# Side-chain replacements in a minibinder against archaeal prefoldin subunit beta

The site on archaeal prefoldin subunit beta combines helices and strands, with charged side chains lying close to aromatic and aliphatic ones. A binder has to cover this mixed surface while compensating for the water it displaces from polar groups.

Target sequence: MTELNEEMKKELVEYQNMQQQLQLILLQKQQIQIQLNETERAEEELKKSEGKFYRFAGSVLIPKEKEVLKKELKEEKESLELRKSVIQKQEEKITERMNSVRKKFEEYGRGPGGNKSVGDEASAA

Starting binder, 71 residues: GRKFIITGKSFFEFARKNGSRVRAIVVEFFKRVMKMPEKEAEKDADQMIEAFRKDGENAWIFIDEYSEANQ

Co-folded model of the target and the binder:
Amino acid sequence: MTELNEEMKKELVEYQNMQQQLQLILLQKQQIQIQLNETERAEEELKKSEGKFYRFAGSVLIPKEKEVLKKELKEEKESLELRKSVIQKQEEKITERMNSVRKKFEEYGRGPGGNKSVGDEASAA
Amino acid sequence: GRKFIITGKSFFEFARKNGSRVRAIVVEFFKRVMKMPEKEAEKDADQMIEAFRKDGENAWIFIDEYSEANQ
Repeated sequence: MTELNEEMKKELVEYQNMQQQLQLILLQKQQIQIQLNETERAEEELKKSEGKFYRFAGSVLIPKEKEVLKKELKEEKESLELRKSVIQKQEEKITERMNSVRKKFEEYGRGPGGNKSVGDEASAA
Repeated sequence: GRKFIITGKSFFEFARKNGSRVRAIVVEFFKRVMKMPEKEAEKDADQMIEAFRKDGENAWIFIDEYSEANQ
């Protein structure tokens, strides 16, 4: 009983750590999506525009040809899409692990506050 | 990460509204929004203002958020 309770406490801590990891993953995914939206907006603005184009490289303002900017934005978008795909796979993997742990607790208990067994008697948490 | 696109039209509208304060406000933009050190913010502000002065409404400036990776 004491060793079983310690194993359940260990699994609960591991589940909480996975929740924390998932929060970081979701934040990263949101940041990547924001950057994708901004890059797509820049691509749309560039298509409509004629004239002299400049981009800062560090603290140096550099003139750039329109076609060079189009290529740079396309490459940035492709890189972000790849990173988004990687993050989505990480999200799926952690979610599957968390679901597996959750099902294990559901099998041992019924609802918050304790581990219930057959006949409405609770197991200690 | 953030990207900003500043057009000549938007810059001159801003300049009409702000007059002699234009440089100071642009420097604060680079310092606070782009998180640049003051010397770099002043240099970038002057370059941006000069590019718009030179090319007028036909200038487009792309600005990425300041970071050491972009230097």

All structures and changes in binding were predicted, not measured. Each round made replacements in the binder and was compared with the best design so far.

## Round 1: I5T

Ile5, in the binder's first strand, rested against target Ala42 and Glu45. With threonine there, the modelled interface deteriorated sharply. The variant could not be placed reliably, so lost nonpolar contact was only a possible cause. The starting design was retained.

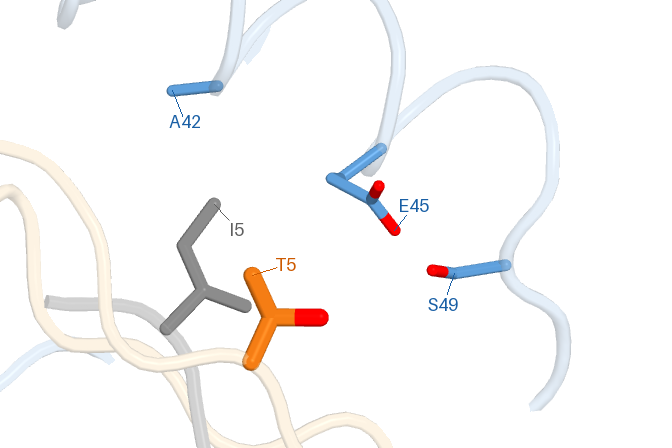
I5T near target Ala42, Glu45 and Ser49, with the old side chain gray, the new one orange and target residues blue. Only one of the repeated predictions is pictured each time, with dashes for its possible hydrogen bonds; only those that persist from model to model count as bonds in the text.

## Round 2: Q47L+F62I

Gln47, in the binder's third helix, touched target Phe56 and Leu61 and hydrogen-bonded to the backbone of Ser59 and Leu61. Phe62, in the second strand, contacted target Leu46, Arg55 and Leu69, pairing its backbone with Tyr54 and Phe56.

The combination was predicted to be beneficial and was carried forward. Leu47 kept the packing without the hydrogen bonds, while Ile62 kept the backbone pairing and the Arg55 contact. Binder Met48 now reached target Phe56, and binder Lys3 reached target Arg41 and Leu73. The aliphatic residues may have allowed closer seating, although neither could be credited alone.

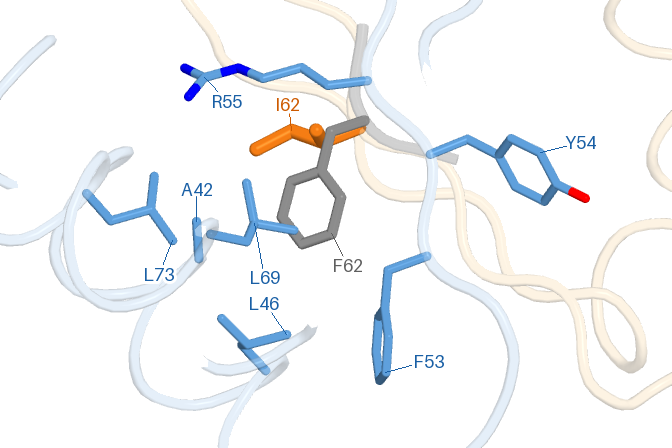
F62I among target Leu46, Tyr54, Arg55 and Leu69.

## Round 3: K3Q

Lys3, in the first strand, formed a salt bridge with target Glu76, lay against Glu38, Thr39 and Leu73, and made backbone hydrogen bonds to Glu38 and Arg41. The glutamine variant was expected to be a much weaker binder and was dropped. Gln3 made only a hydrogen bond to Glu76, suggesting that lysine's charge and reach outweighed any repulsion from nearby target Arg55.

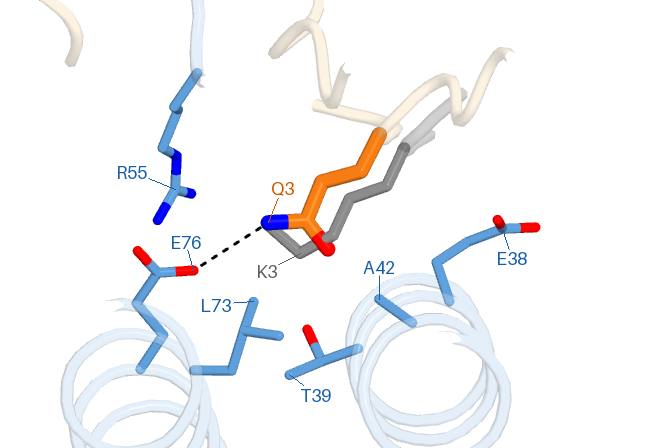
K3Q with target Glu38, Arg55, Leu73 and Glu76.

## Round 4: I5R+F30L

Binder Ile5 contacted target Ala42 and Glu45, while Phe30, in the binder's second helix, met target Phe56. The predicted effect was strongly negative, and both replacements were discarded. No dependable model of the complex emerged. Crowding by arginine or loss of aromatic packing could have been responsible.

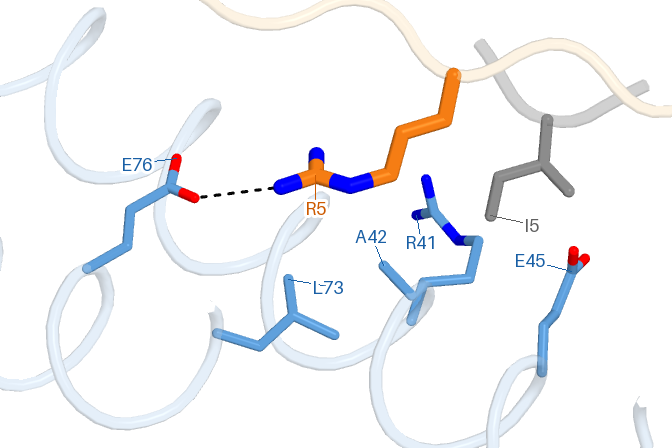
I5R near target Arg41, Ala42 and Glu45.

## Round 5: G1N+D44K

The binder's terminal Gly1 grazed target Gln35 and Glu38, and its third-helix Asp44 lay against target Phe56 and Ser59. This pair was predicted to be harmful and was not kept. Asn1 gained a backbone hydrogen bond to target Gln35, and Lys44 bonded to the backbone of target Gly58. However, binder Lys3 and Ile5 lost contacts, which may have outweighed those gains.

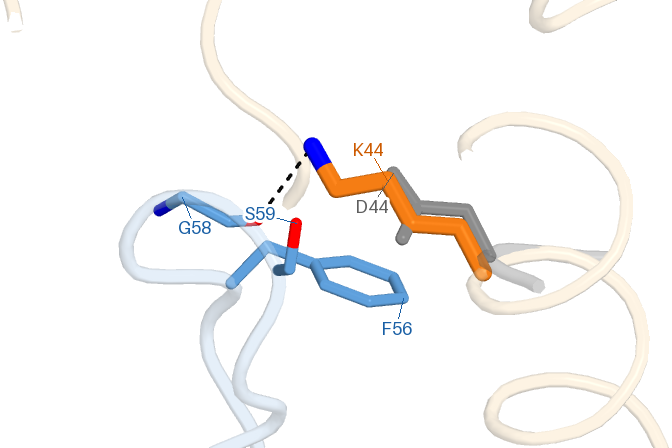
D44K beside target Phe56, Gly58 and Ser59.

## Round 6: D44A

Binder Asp44, still against target Phe56 and Ser59, was next replaced alone. The modelled interface improved, and D44A joined the best design so far. Alanine preserved both contacts, binder Met36 gained target Gly58 and Ser59, and binder Ile62 gained target Leu69. A small, helix-favoring residue probably avoided the cost of partly burying a charge beside an aromatic ring.

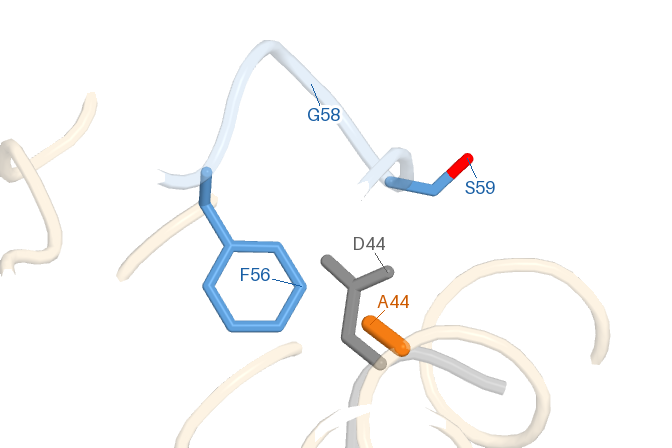
D44A beside target Phe56, Gly58 and Ser59.

## Round 7: E40A+D64N

Glu40, in the third helix, only brushed target Ser59. Asp64, in the second strand, formed a salt bridge with target Arg55 near Glu76. Neutralizing both binder acids was predicted to be highly deleterious, so they stayed. Ala40 remained peripheral, and Asn64 hardly reached Arg55. The lost salt bridge was the likelier cause, although the replacements were not separated.

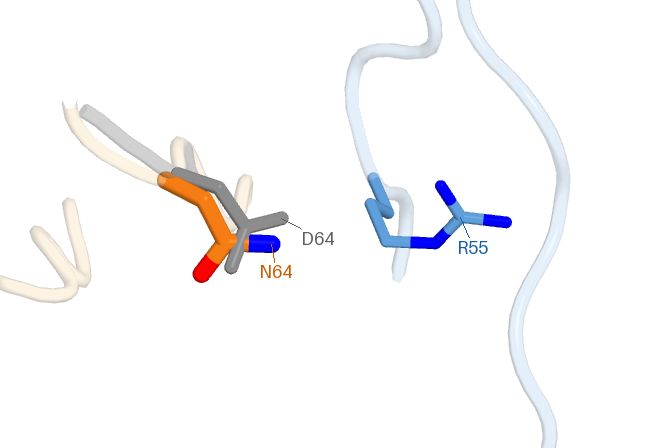
D64N and target Arg55, with the old binder superimposed on the new pose.

## Round 8: I62Y

Binder Ile62 sat against target Arg55 and Leu69. Tyrosine made the modelled interface deteriorate greatly and was rejected. It maintained the backbone pairing, touched target Ala42, Arg55 and Leu73, and hydrogen-bonded to Glu76, while binder Lys3 lost its Leu73 contact. The large ring may have intruded on space used by that lysine.

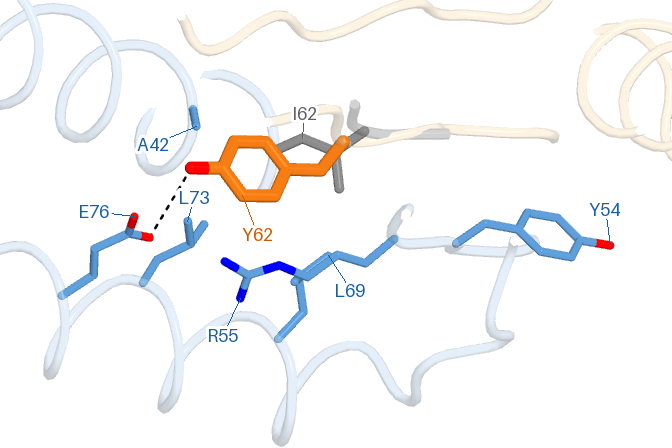
I62Y among target Ala42, Arg55, Leu73 and Glu76.

## Round 9: W60L

Trp60, in the second strand, covered target Glu45, Leu46, Ser49, Phe53 and Leu69, hydrogen-bonded to Ser49, and paired its backbone with Lys52 and Tyr54. The leucine variant was expected to be a stronger binder and became the best design so far.

Leu60 retained the pairing and the Glu45, Leu46 and Phe53 contacts. Target Glu38 gained a salt bridge from binder Arg2 and packing from binder Ile5, while binder Asn58 shifted its backbone hydrogen bond from target Lys52 to Ser49. Less bulk perhaps let the neighboring strand settle against the target helix.

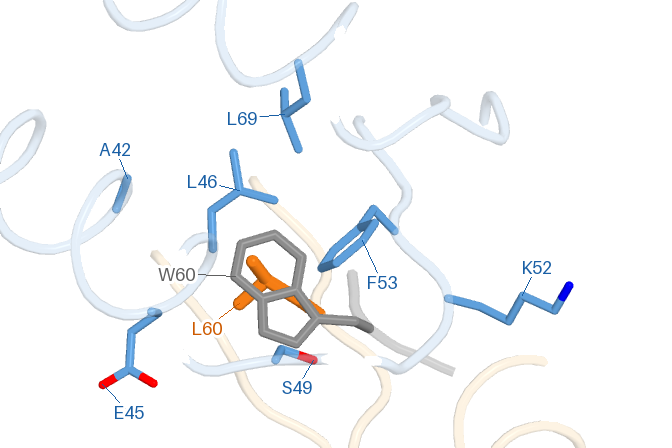
W60L among target Glu45, Leu46, Ser49 and Phe53.

## Round 10: M48D

Met48, in the third helix, leaned on target Phe56. Aspartate was predicted to be very harmful and was not adopted. The binding geometry became uncertain, plausibly because a short, charged side chain suited the nonpolar cluster around that ring poorly.

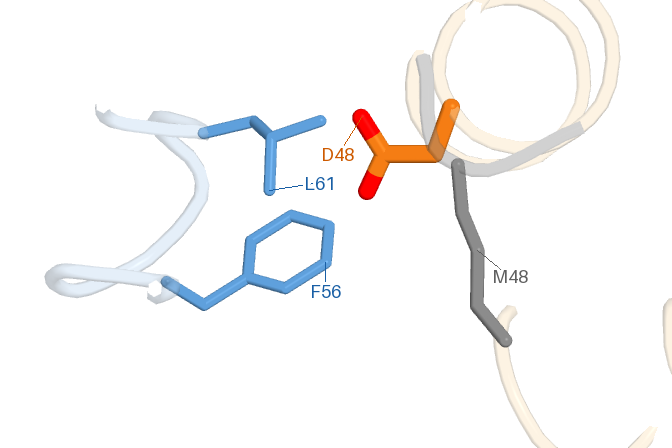
M48D near target Phe56 and Leu61, with the variant superimposed on the earlier design's pose.

## Round 11: I5V

Binder Ile5 now touched target Glu38, Ala42 and Glu45. Shortening it to valine was predicted to be neutral, and isoleucine remained. Val5 gave up only Glu38, a contact that apparently contributed little.

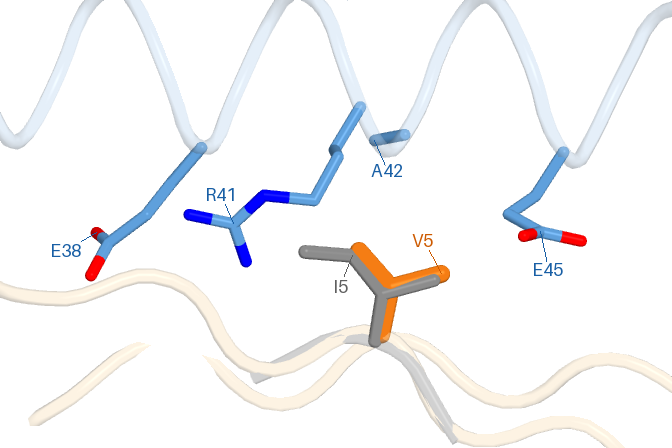
I5V with target Glu38, Ala42 and Glu45.

## Round 12: N58H

Asn58, in the loop before the binder's second strand, made a backbone hydrogen bond to target Ser49. The modelled interface was essentially unchanged by histidine, which was not carried forward. The bond persisted, consistent with an interaction that depended little on the side chain.

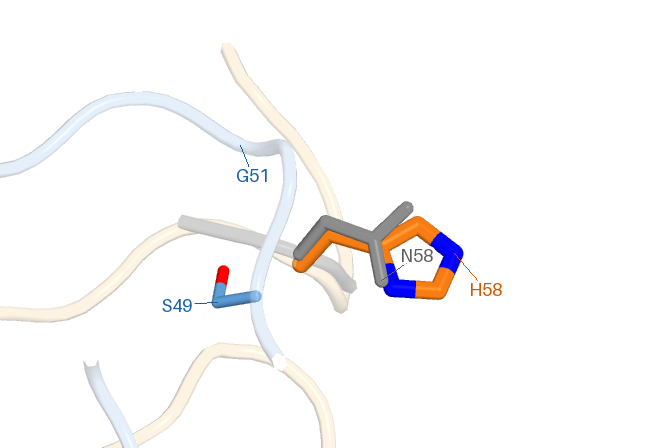
N58H near target Ser49 and Gly51.

## Round 13: I5T

Threonine again replaced binder Ile5, which contacted target Glu38, Ala42 and Glu45. This time it was predicted to be harmless, though it was not adopted. Thr5 held Ala42 and Glu45, while binder Leu60 lost target Leu46. The contacts did not explain the contrast with round 1, but the intervening replacements may have made the interface more tolerant.

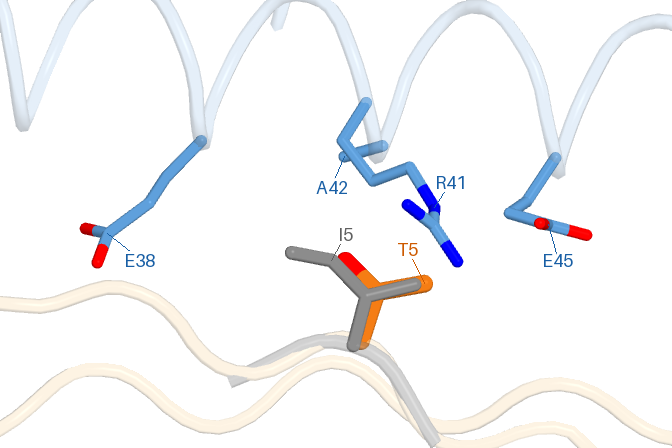
I5T with target Glu38, Arg41, Ala42 and Glu45.

## Round 14: E40T

Binder Glu40 made marginal contact with target Ser59. The predicted effect of threonine was negligible, and glutamate stayed. Thr40 was equally peripheral, which supported attributing the round 7 result mainly to D64N.

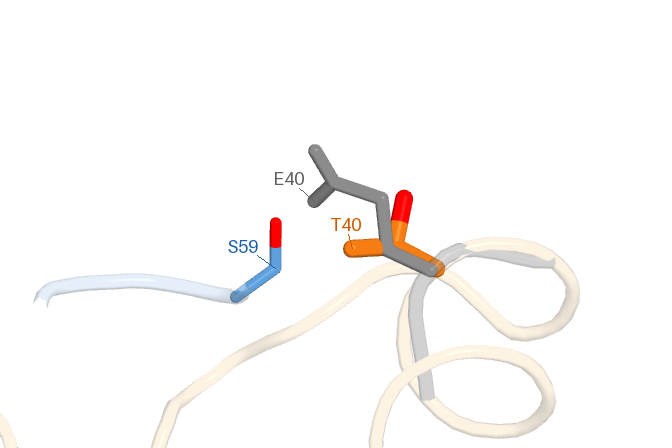
E40T near target Ser59.

## Round 15: L60P

Binder Leu60 contacted target Glu45, Leu46 and Phe53 and paired with the backbone of Lys52 and Tyr54. Proline was expected to give a far weaker binder and was set aside. Pro60 touched Ser49 and Phe53 but paired only with Tyr54. Lacking an amide hydrogen, it probably disrupted the junction between the strands.

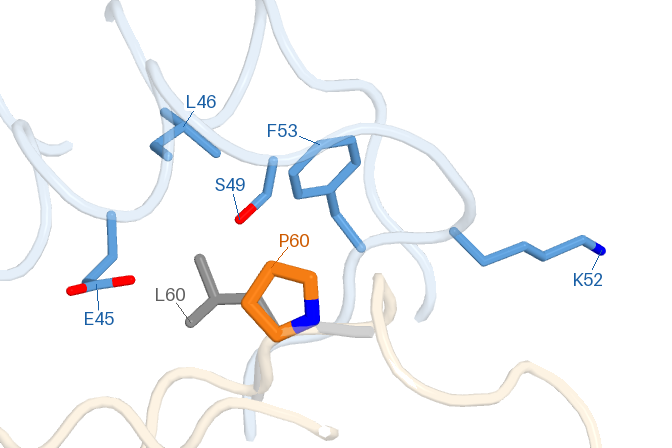
L60P among target Leu46, Ser49, Lys52 and Phe53.

## Round 16: A59P+D64E

The binder's loop residue Ala59 skimmed target Lys52, and its Asp64 formed the salt bridge with target Arg55. The modelled interface deteriorated severely, and neither replacement was kept. Glu64 preserved the bridge, while Pro59 met target Tyr54 and binder Ala51 lost that contact. A constrained loop, the longer acid, or both may have disturbed the fit.

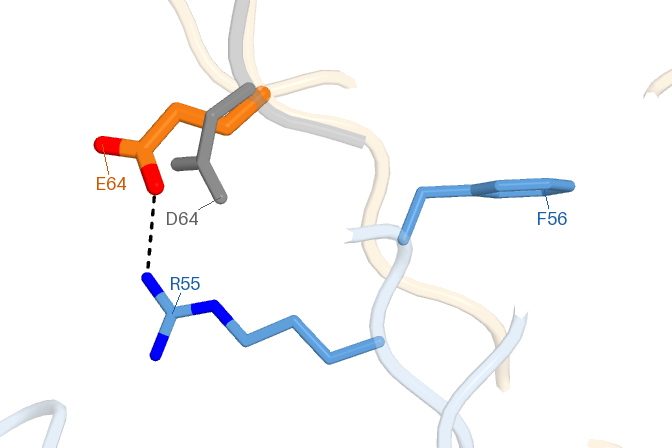
D64E beside target Arg55 and Phe56.

## Round 17: M36L

Met36, in a binder loop, lay against target Gly58 and Ser59. Leucine was predicted to be neutral, leaving methionine in place. Leu36 made the same contacts, and binder Glu40 gained a hydrogen bond to Ser59. Either nonpolar side chain seemed adequate.

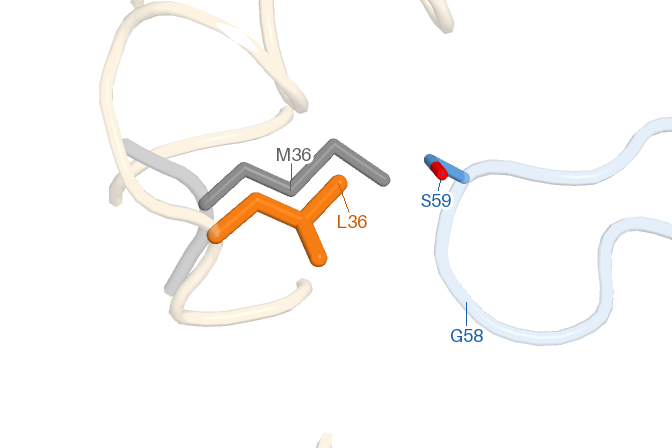
M36L beside target Gly58 and Ser59.

## The best design and what the target favored

The overall best design carried D44A+Q47L+W60L+F62I. Its interface was modelled with confidence, and it was expected to be a much stronger binder than the starting design.

Final sequence: GRKFIITGKSFFEFARKNGSRVRAIVVEFFKRVMKMPEKEAEKAADLMIEAFRKDGENALIIIDEYSEANQ

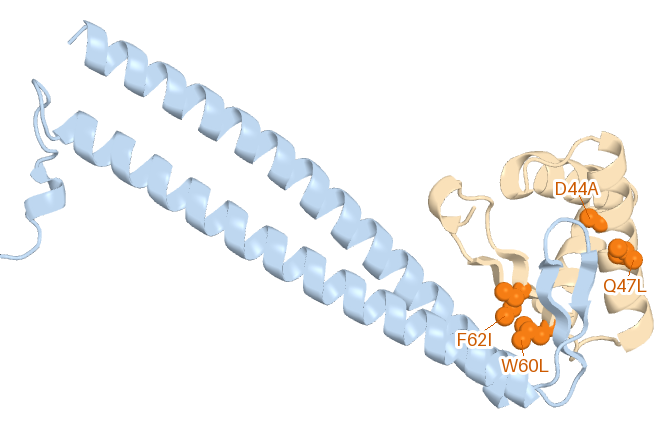
The whole final complex, with the target pale blue, the binder pale orange and side chains that differ from the start as orange spheres.

The predictions favored a binder strand paired with the backbone of target Lys52, Tyr54 and Phe56, with medium-sized aliphatic residues at binder positions 60 and 62. They also favored nonpolar cover for target Phe56 and Leu61, supplied by binder Phe30, Ala44, Leu47, Met48, Ile61 and Ile63. Alongside this core, binder Lys3 and Asp64 matched the charges of target Glu76 and Arg55, respectively.

Binder positions 36, 40 and 58 tolerated the single replacements tried, and position 5 accepted smaller residues in the improved design. The models argued against aromatic bulk at 60 or 62, proline at 60, charge at 44 or 48, and removal of the charge at 3 or, probably, 64.